The target is an HNH nuclease domain-containing protein from Saccharothrix.

Target sequence: MGVLDVVTWDAAEFAYLRPVAEAPCALCGRVFPVGLLVAAHIKRRAVCDDDERNDLRNVAMLACSFGCDRLFELGHITVDDDGAVLVASTGGSLDPHLEHLKGRVTDAFHERSAGYFRWHRRTVFRGRTGGSVGGIR

Starting binder sequence: SRELVRILRELGRKMETFYLAQLGLGNPDLEKMAEEFFELYNEIEDRFVGSEEEDEEEEEEFAEAIRELRKKAREVMEKAREVLEALRQ

A model of the two together, with the target as the first chain:
Amino acid sequence: MGVLDVVTWDAAEFAYLRPVAEAPCALCGRVFPVGLLVAAHIKRRAVCDDDERNDLRNVAMLACSFGCDRLFELGHITVDDDGAVLVASTGGSLDPHLEHLKGRVTDAFHERSAGYFRWHRRTVFRGRTGGSVGGIR
Amino acid sequence: SRELVRILRELGRKMETFYLAQLGLGNPDLEKMAEEFFELYNEIEDRFVGSEEEDEEEEEEFAEAIRELRKKAREVMEKAREVLEALRQ
Repeated sequence: MGVLDVVTWDAAEFAYLRPVAEAPCALCGRVFPVGLLVAAHIKRRAVCDDDERNDLRNVAMLACSFGCDRLFELGHITVDDDGAVLVASTGGSLDPHLEHLKGRVTDAFHERSAGYFRWHRRTVFRGRTGGSVGGIR
Repeated sequence: SRELVRILRELGRKMETFYLAQLGLGNPDLEKMAEEFFELYNEIEDRFVGSEEEDEEEEEEFAEAIRELRKKAREVMEKAREVLEALRQ
């Protein structure tokens, strides 16, 4: 009975529990109903220690399901040390879609989240990261 | 069981989205209750996910732990409803 109860638990029980109306996507800035946003982990939960997993306010951000969450997760975009969206130009079909995001400053970047974005830039982002010392171009 | 892990993960993802969305309400009691949910979630995940033994007793224990977690989620959502209704007046 216990396993069956858990398996058959009605997901509709959660559908009505999203009482907040709308919120902005941290990456594109557009406002969506909360049902169209996800908690996008900046540093992947699987590699977070206990303190980082409990730092949900800073380790994750709301991102829309209309591209931004997947683009960030797959490393097509990231956020630099100034809080601006960086794009990994491919010279291909994604470039026009990425241009709308390029350079947008996000409030998800701040002193408590900066380390998580640095991890993302170093580990997930497909493009070249800035901040080279002594090198030009 | 893979099904129980999937159920646990889905519950976790929904509650993470809720947590981030509710921060704008500025209610410390609600935020604390949500954090208690995640403490329990993490404990269940650490105890049961990735376990090599999948016998009948361990699976029933995992299912019971998920049932307790769902009850906690309901309590958080009931509190959220109360907070929102109080703001409506």

All structures, and every gain or loss of binding, are computed rather than measured.

## Variant 1

Relative to the starting binder, which is the first parent, p.Thr17Val/p.Leu20Phe/p.Glu31Asp/p.Arg74Ile is expected to reduce affinity. Binder position 17 trades a hydrogen bond to the backbone of target Ala39 for nonpolar contacts, and Phe20 extends to target Leu56 and Arg57. Asp31 preserves the salt bridge to target Arg57, but Ile74 cannot form one with target Glu13. The added packing may not repay the lost polar interactions.

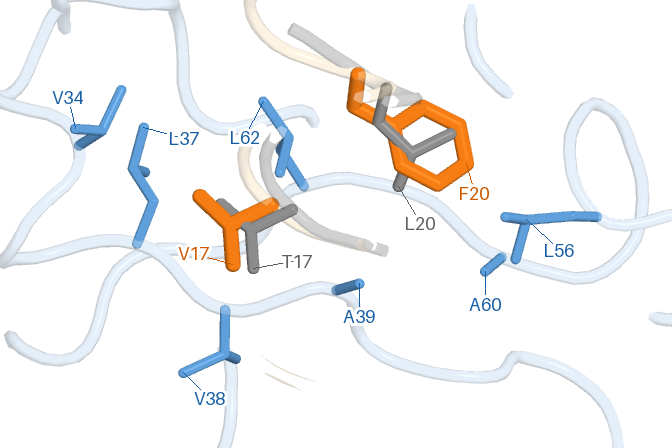
Binder p.Leu20Phe/p.Thr17Val (old side chains gray, new orange) beside target Val34, Leu37, Val38, Ala39 and Leu62 (blue). Throughout, dashed lines are the polar contacts of just the one model drawn; some don't hold up in repeat predictions, and the text doesn't count them.

## Variant 2

A large reduction in affinity is expected from p.Leu20Val/p.Ala80Leu/p.Leu84Pro. The parent's Leu20, in helix 1, rests against target Ala39, Ala60, Met61 and Leu62, whereas the shorter valine reaches only Leu62. Binder positions 80 and 84 lose touch with target Pro19, and proline may also distort helix 3.

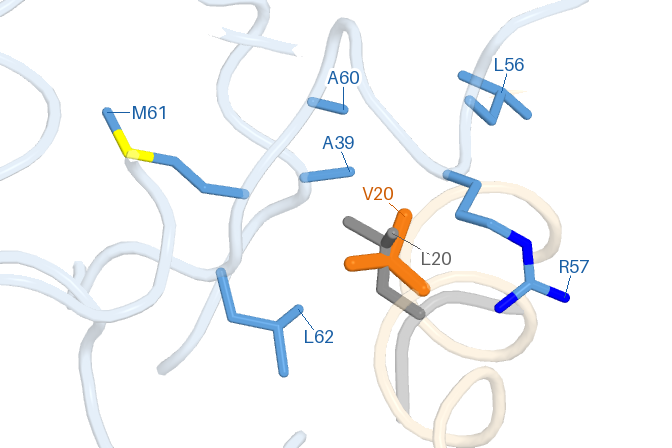
Binder p.Leu20Val with target Ala39, Ala60, Met61 and Leu62.

## Variant 3

The combination p.Leu4Ile/p.Leu20Phe/p.Glu60Asp/p.Leu84Met is expected to reduce affinity. Binder position 4 moves from target Val6 to Val3, and position 84 leaves target Pro19. Phe20 retains leucine's partners and adds target Arg57, but binder Glu16 loses target Arg45 and Leu56, so the ring may disturb its surroundings.

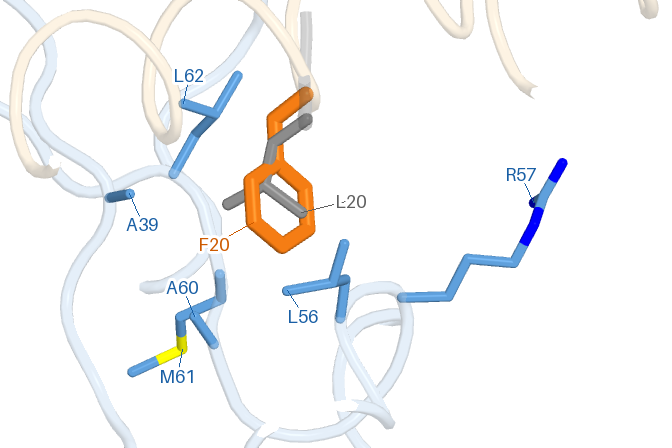
Binder p.Leu20Phe with target Ala39, Arg57, Ala60, Met61 and Leu62.

## Variant 4

Affinity is expected to fall with p.Leu20Ile/p.Glu59Asp/p.Ala63Thr/p.Met77Phe. Binder Ile20 keeps leucine's partners, and Phe77 gains target Trp9 and Phe14. Against this, positions 59 and 63 loosen from target Val3, and binder Tyr19 leaves target Arg57. These mixed changes do not clearly explain the result.

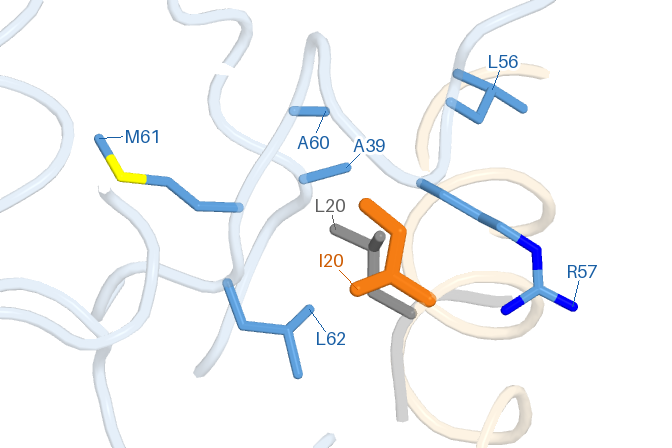
Binder p.Leu20Ile with target Ala39, Ala60, Met61 and Leu62.

## Variant 5

Together, p.Leu20Ser/p.Tyr41Lys/p.Arg67Met are expected to reduce affinity sharply. The binder's small, polar Ser20 contacts only target Leu62, probably leaving the hydrophobic patch underfilled. Lys41 gives up tyrosine's packing against target Arg45, and Met67 lacks arginine's hydrogen bond to the backbone of target Gly2. The salt bridges to target Arg53 also disappear.

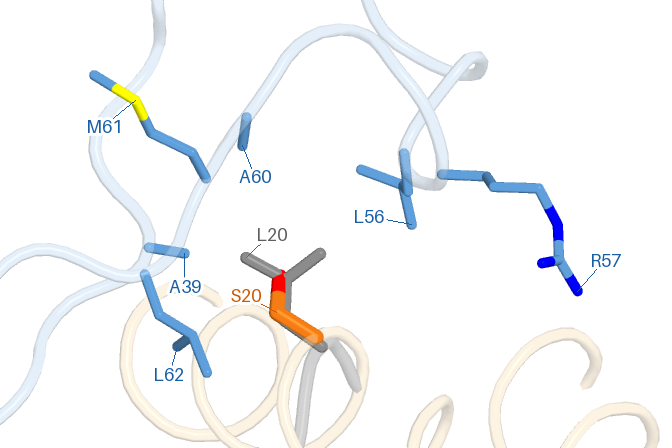
Binder p.Leu20Ser with target Ala39, Ala60, Met61 and Leu62.

## Variant 6

For p.Leu4Glu/p.Phe18Leu/p.Asp46Ser/p.Arg70Tyr, the expectation is reduced affinity. Binder Glu4 puts a charge where leucine lay against target Val6. Tyr70 still meets target Trp9 but loses the hydrogen bond to the backbone of target Val6. Ser46 removes a negative charge, and target Arg53 loses its salt bridges to binder positions 45 and 46.

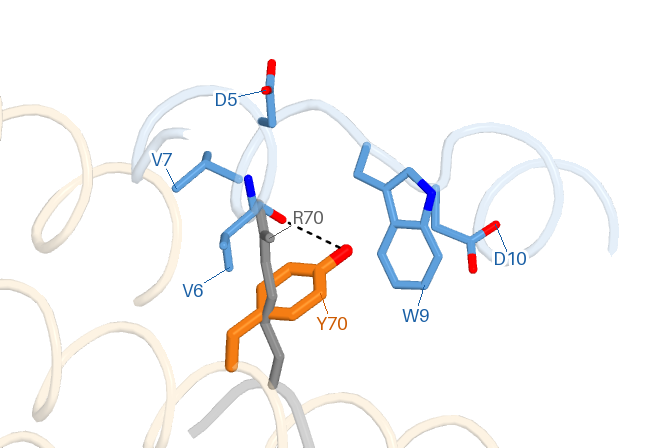
Binder p.Arg70Tyr with target Val6, Val7 and Trp9.

## Variant 7

The substitutions p.Leu11Phe/p.Leu20Phe/p.Glu31Lys/p.Arg74Gly are expected to reduce affinity greatly. The binder cannot be placed reliably, so its new contacts are unknown. In the parent, Glu31 and Arg74 pair with target Arg57 and Glu13, respectively. Reversing the first charge and replacing the second with helix-destabilizing glycine are both plausible costs.

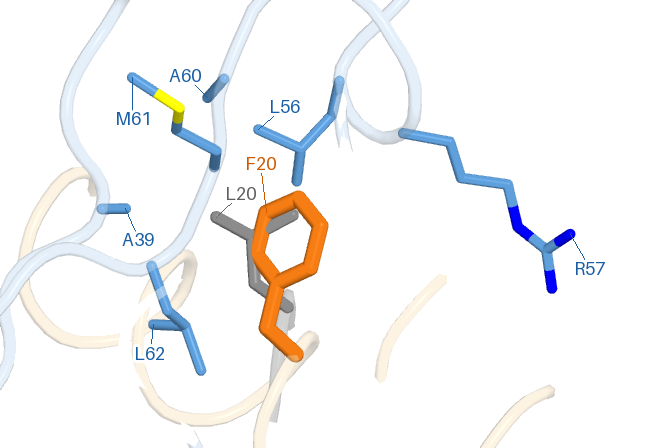
Binder p.Leu20Phe with target Ala39, Leu56, Arg57 and Leu62.

## Variant 8

Much lower affinity is expected for p.Glu31Trp/p.Phe38Trp/p.Glu60Tyr/p.Arg70Gln. Binder Trp31 lies against target Arg57 without balancing its charge, while Trp38 stays on target Leu56. Gln70 moves its hydrogen bond from the backbone of target Val6 to that of Val7 and leaves target Trp9. The lost salt bridge and Trp9 contact may both matter.

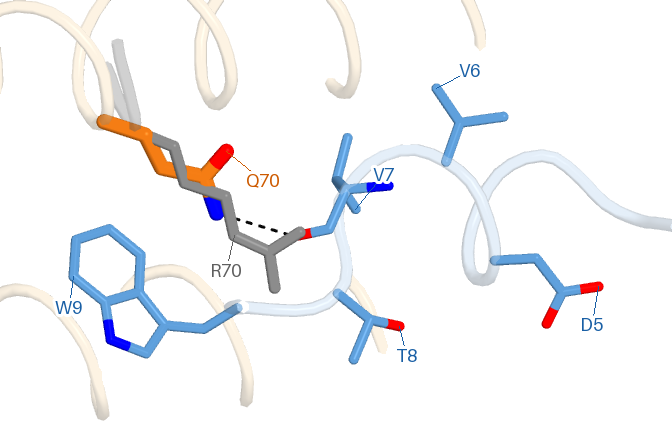
Binder p.Arg70Gln with target Val6, Val7 and Trp9.

## Variant 9

The combination p.Thr17Val/p.Ser51Ile/p.Arg70Lys/p.Leu84Ile is expected to enhance affinity, and it replaces the starting binder as the parent. Binder Val17 exchanges threonine's hydrogen bond for contact with target Val38 and Leu62, a suitably nonpolar surface. Lys70 loses the bond to target Val6 but stays on Trp9 and pairs with Glu13. Ile84 spans target Pro19 and Val20, while Ile51, in a loop, makes no lasting contact.

No substitution can be credited alone, and Val17 also occurs in variant 1. Binder Glu16 loses its salt bridge to target Arg45, suggesting that this pair is dispensable.

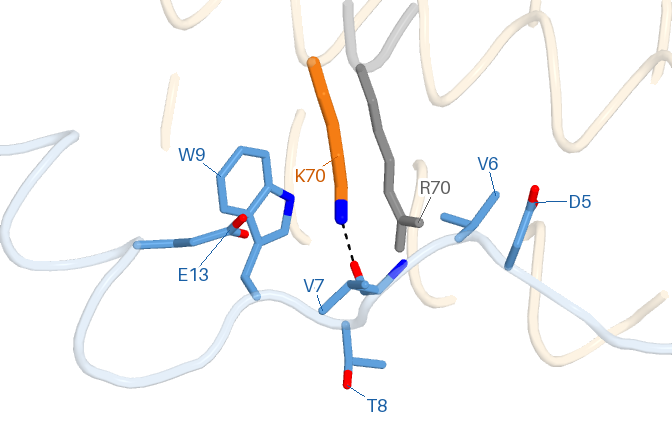
Binder p.Arg70Lys with target Val6, Trp9 and Glu13.

## Variant 10

For p.Leu11Phe/p.Gly24Leu/p.Met77Gln, the expectation is enhanced affinity, and all three substitutions are carried into the next parent. Binder Phe11 meets the aromatic rings of target Trp9 and Phe14, where leucine reached only Trp9. Leu24 supplies a side chain against target Ala23. Gln77 exchanges packing against target Leu17 and Pro19 for a hydrogen bond to the backbone of target Tyr16. Any of these could contribute.

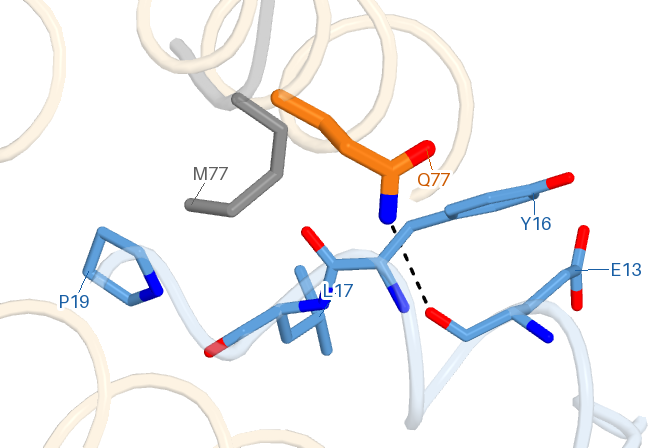
Binder p.Met77Gln with target Glu13, Tyr16, Leu17 and Pro19.

## Variant 11

Against the new parent, p.Phe18Ile/p.Leu20Val/p.Lys70Asn is expected to reduce affinity sharply. All three side chains shrink, and the binder shifts. Ile18 loses target Leu17 and Pro19, and Val20 again reaches only target Leu62. Asn70 lacks the parent lysine's contact with target Trp9 and its hydrogen bond to the backbone of target Thr8.

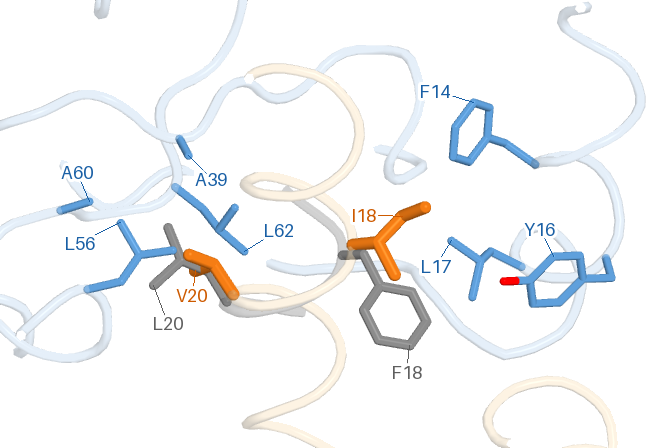
Binder p.Leu20Val/p.Phe18Ile with target Phe14, Leu17, Ala39, Ala60 and Leu62.

## Variant 12

A large loss of affinity is expected with p.Ala21Met/p.Gln22Ile/p.Glu31Asp/p.Glu43Ala. Binder positions 21 and 22 both leave target Pro19, although Met21 gains target Glu22, Ala23, Val34 and Leu62. Asp31 still pairs with target Arg57, and position 43 remains out of contact. Methionine may be too bulky here, but the contacts do not account for so large an effect.

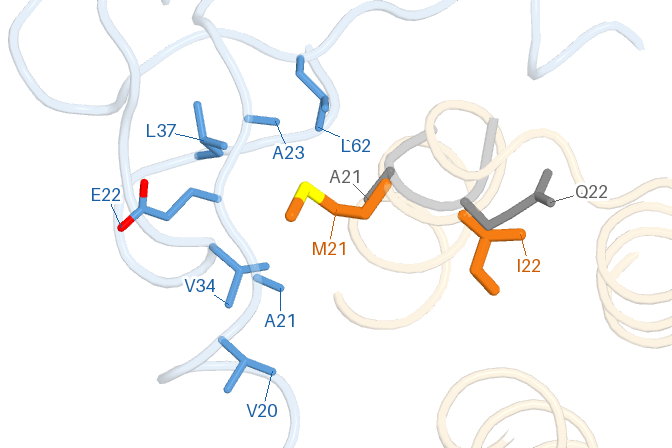
Binder p.Ala21Met/p.Gln22Ile with target Glu22, Ala23, Val34 and Leu62.

## Variant 13

The substitutions p.Glu3Ser/p.Lys14Arg/p.Asn42Lys are expected to reduce affinity greatly. The parent's Asn42, in helix 2, hydrogen-bonds to target Arg45 and Asn54 and touches Arg53. Lysine retains only the Asn54 bond, and its charge probably suits this basic patch poorly. The binder changes position, with Arg14 away from target Phe14 and Glu16 detached from target His41.

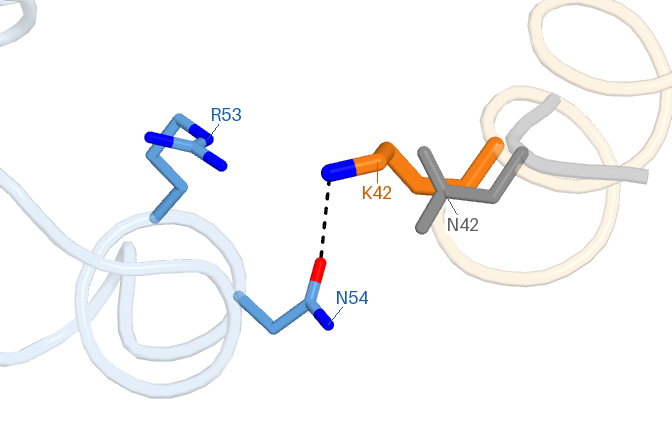
Binder p.Asn42Lys with target Arg53 and Asn54, the old binder superimposed on the new pose.

## Variant 14

Affinity is expected to decline with p.Glu3Leu/p.Glu16Lys/p.Leu25Ile. Binder Lys16 keeps a hydrogen bond to target His41 but brings positive charge near target Arg45, and binder Asn42 and Glu45 lose target Arg53. Ile25 adds target Pro19 to its Val20 contact, while Leu3 stays off the interface. Charge repulsion is a plausible cause.

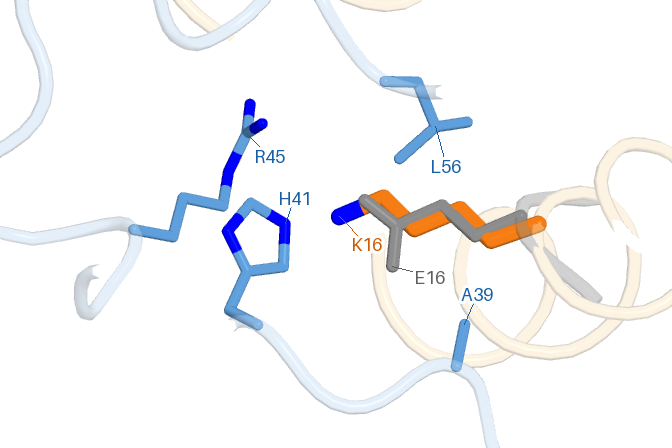
Binder p.Glu16Lys with target Ala39, His41, Arg45 and Leu56.

## Variant 15

Together, p.Tyr19Asn/p.Tyr41Phe/p.Asn42Ser/p.Glu59Gln are expected to reduce affinity severely. The modelled complex is too uncertain to assign contacts. In the parent, Tyr19 covers target Leu56 and Arg57, and Asn42 links target Arg45 and Asn54. Shortening these side chains probably matters more than altering positions 41 and 59, which only graze the target.

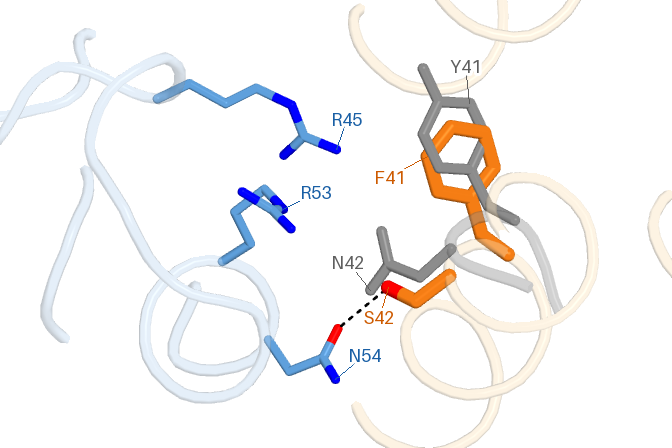
Binder p.Asn42Ser/p.Tyr41Phe with target Arg45, Arg53 and Asn54.

## Variant 16

Reduced affinity is expected from p.Gln22Ile/p.Asp29Glu/p.Glu78Ala. Binder Ile22 contacts target Pro19 as glutamine does, positions 29 and 78 stay clear of the target, and binder Glu35 gains a salt bridge to target Arg57. The contacts leave this result unexplained, and the parent is retained.

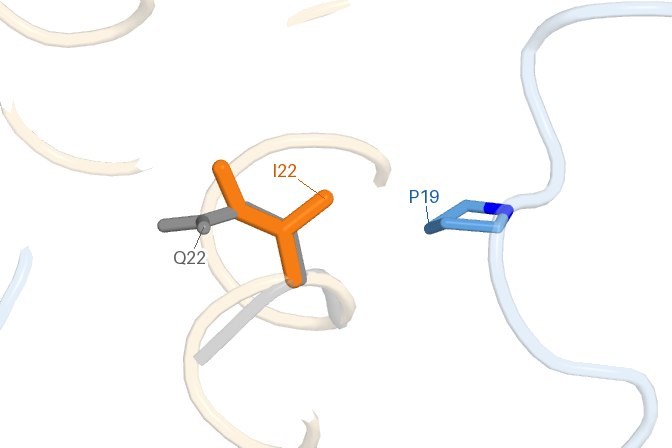
Binder p.Gln22Ile with target Pro19.

## Final design and target preferences

The best design overall is variant 10, which carries p.Leu11Phe/p.Thr17Val/p.Gly24Leu/p.Ser51Ile/p.Arg70Lys/p.Met77Gln/p.Leu84Ile. These substitutions are expected to enhance affinity over the starting binder, and the interface is predicted with confidence.

Final binder sequence: SRELVRILREFGRKMEVFYLAQLLLGNPDLEKMAEEFFELYNEIEDRFVGIEEEDEEEEEEFAEAIRELKKKAREVQEKAREVIEALRQ

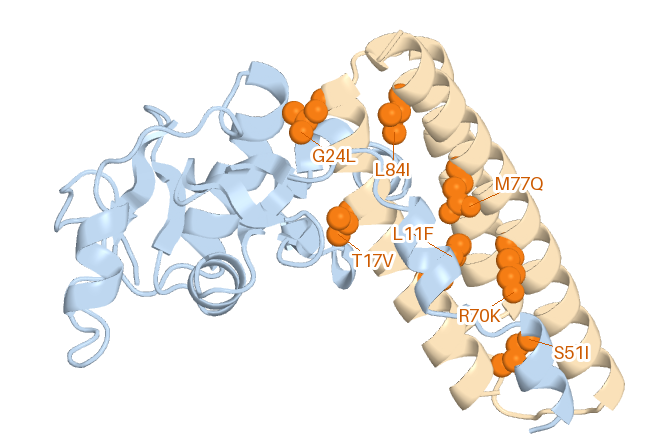
The final complex, with the target pale blue, the binder pale orange and side chains that differ from the start as orange spheres.

The predictions favor a largely hydrophobic face on binder helix 1, centered on Leu20 against target Ala39, Ala60, Met61 and Leu62. Every variant with valine, serine, isoleucine or phenylalanine there has lower expected affinity, though none changes that position alone. Around it, the favored binder has aromatic residues at 11 (target Trp9 and Phe14), 18 (target Leu17 and Pro19) and 19 (target Leu56 and Arg57), aliphatic residues at 17 and 24, and a small alanine at 21.

Toward the target's basic surface, the predictions favor acidic or neutral polar side chains: binder Glu16 at target His41, Glu31 at target Arg57, and Asn42, Glu45 and Asp46 around target Arg45 and Arg53. On helix 3, they favor long basic residues at 70 and 74 for target Trp9 and Glu13, and they accommodate glutamine at 77 and isoleucine at 84.

With the caveat that all substitutions come in groups, the predictions argue against positive charge at binder positions 16, 31 and 42, smaller side chains at 18, 19 and 20, and proline or glycine in helix 3. Added bulk is not reliably favored, even when it reaches more of the target.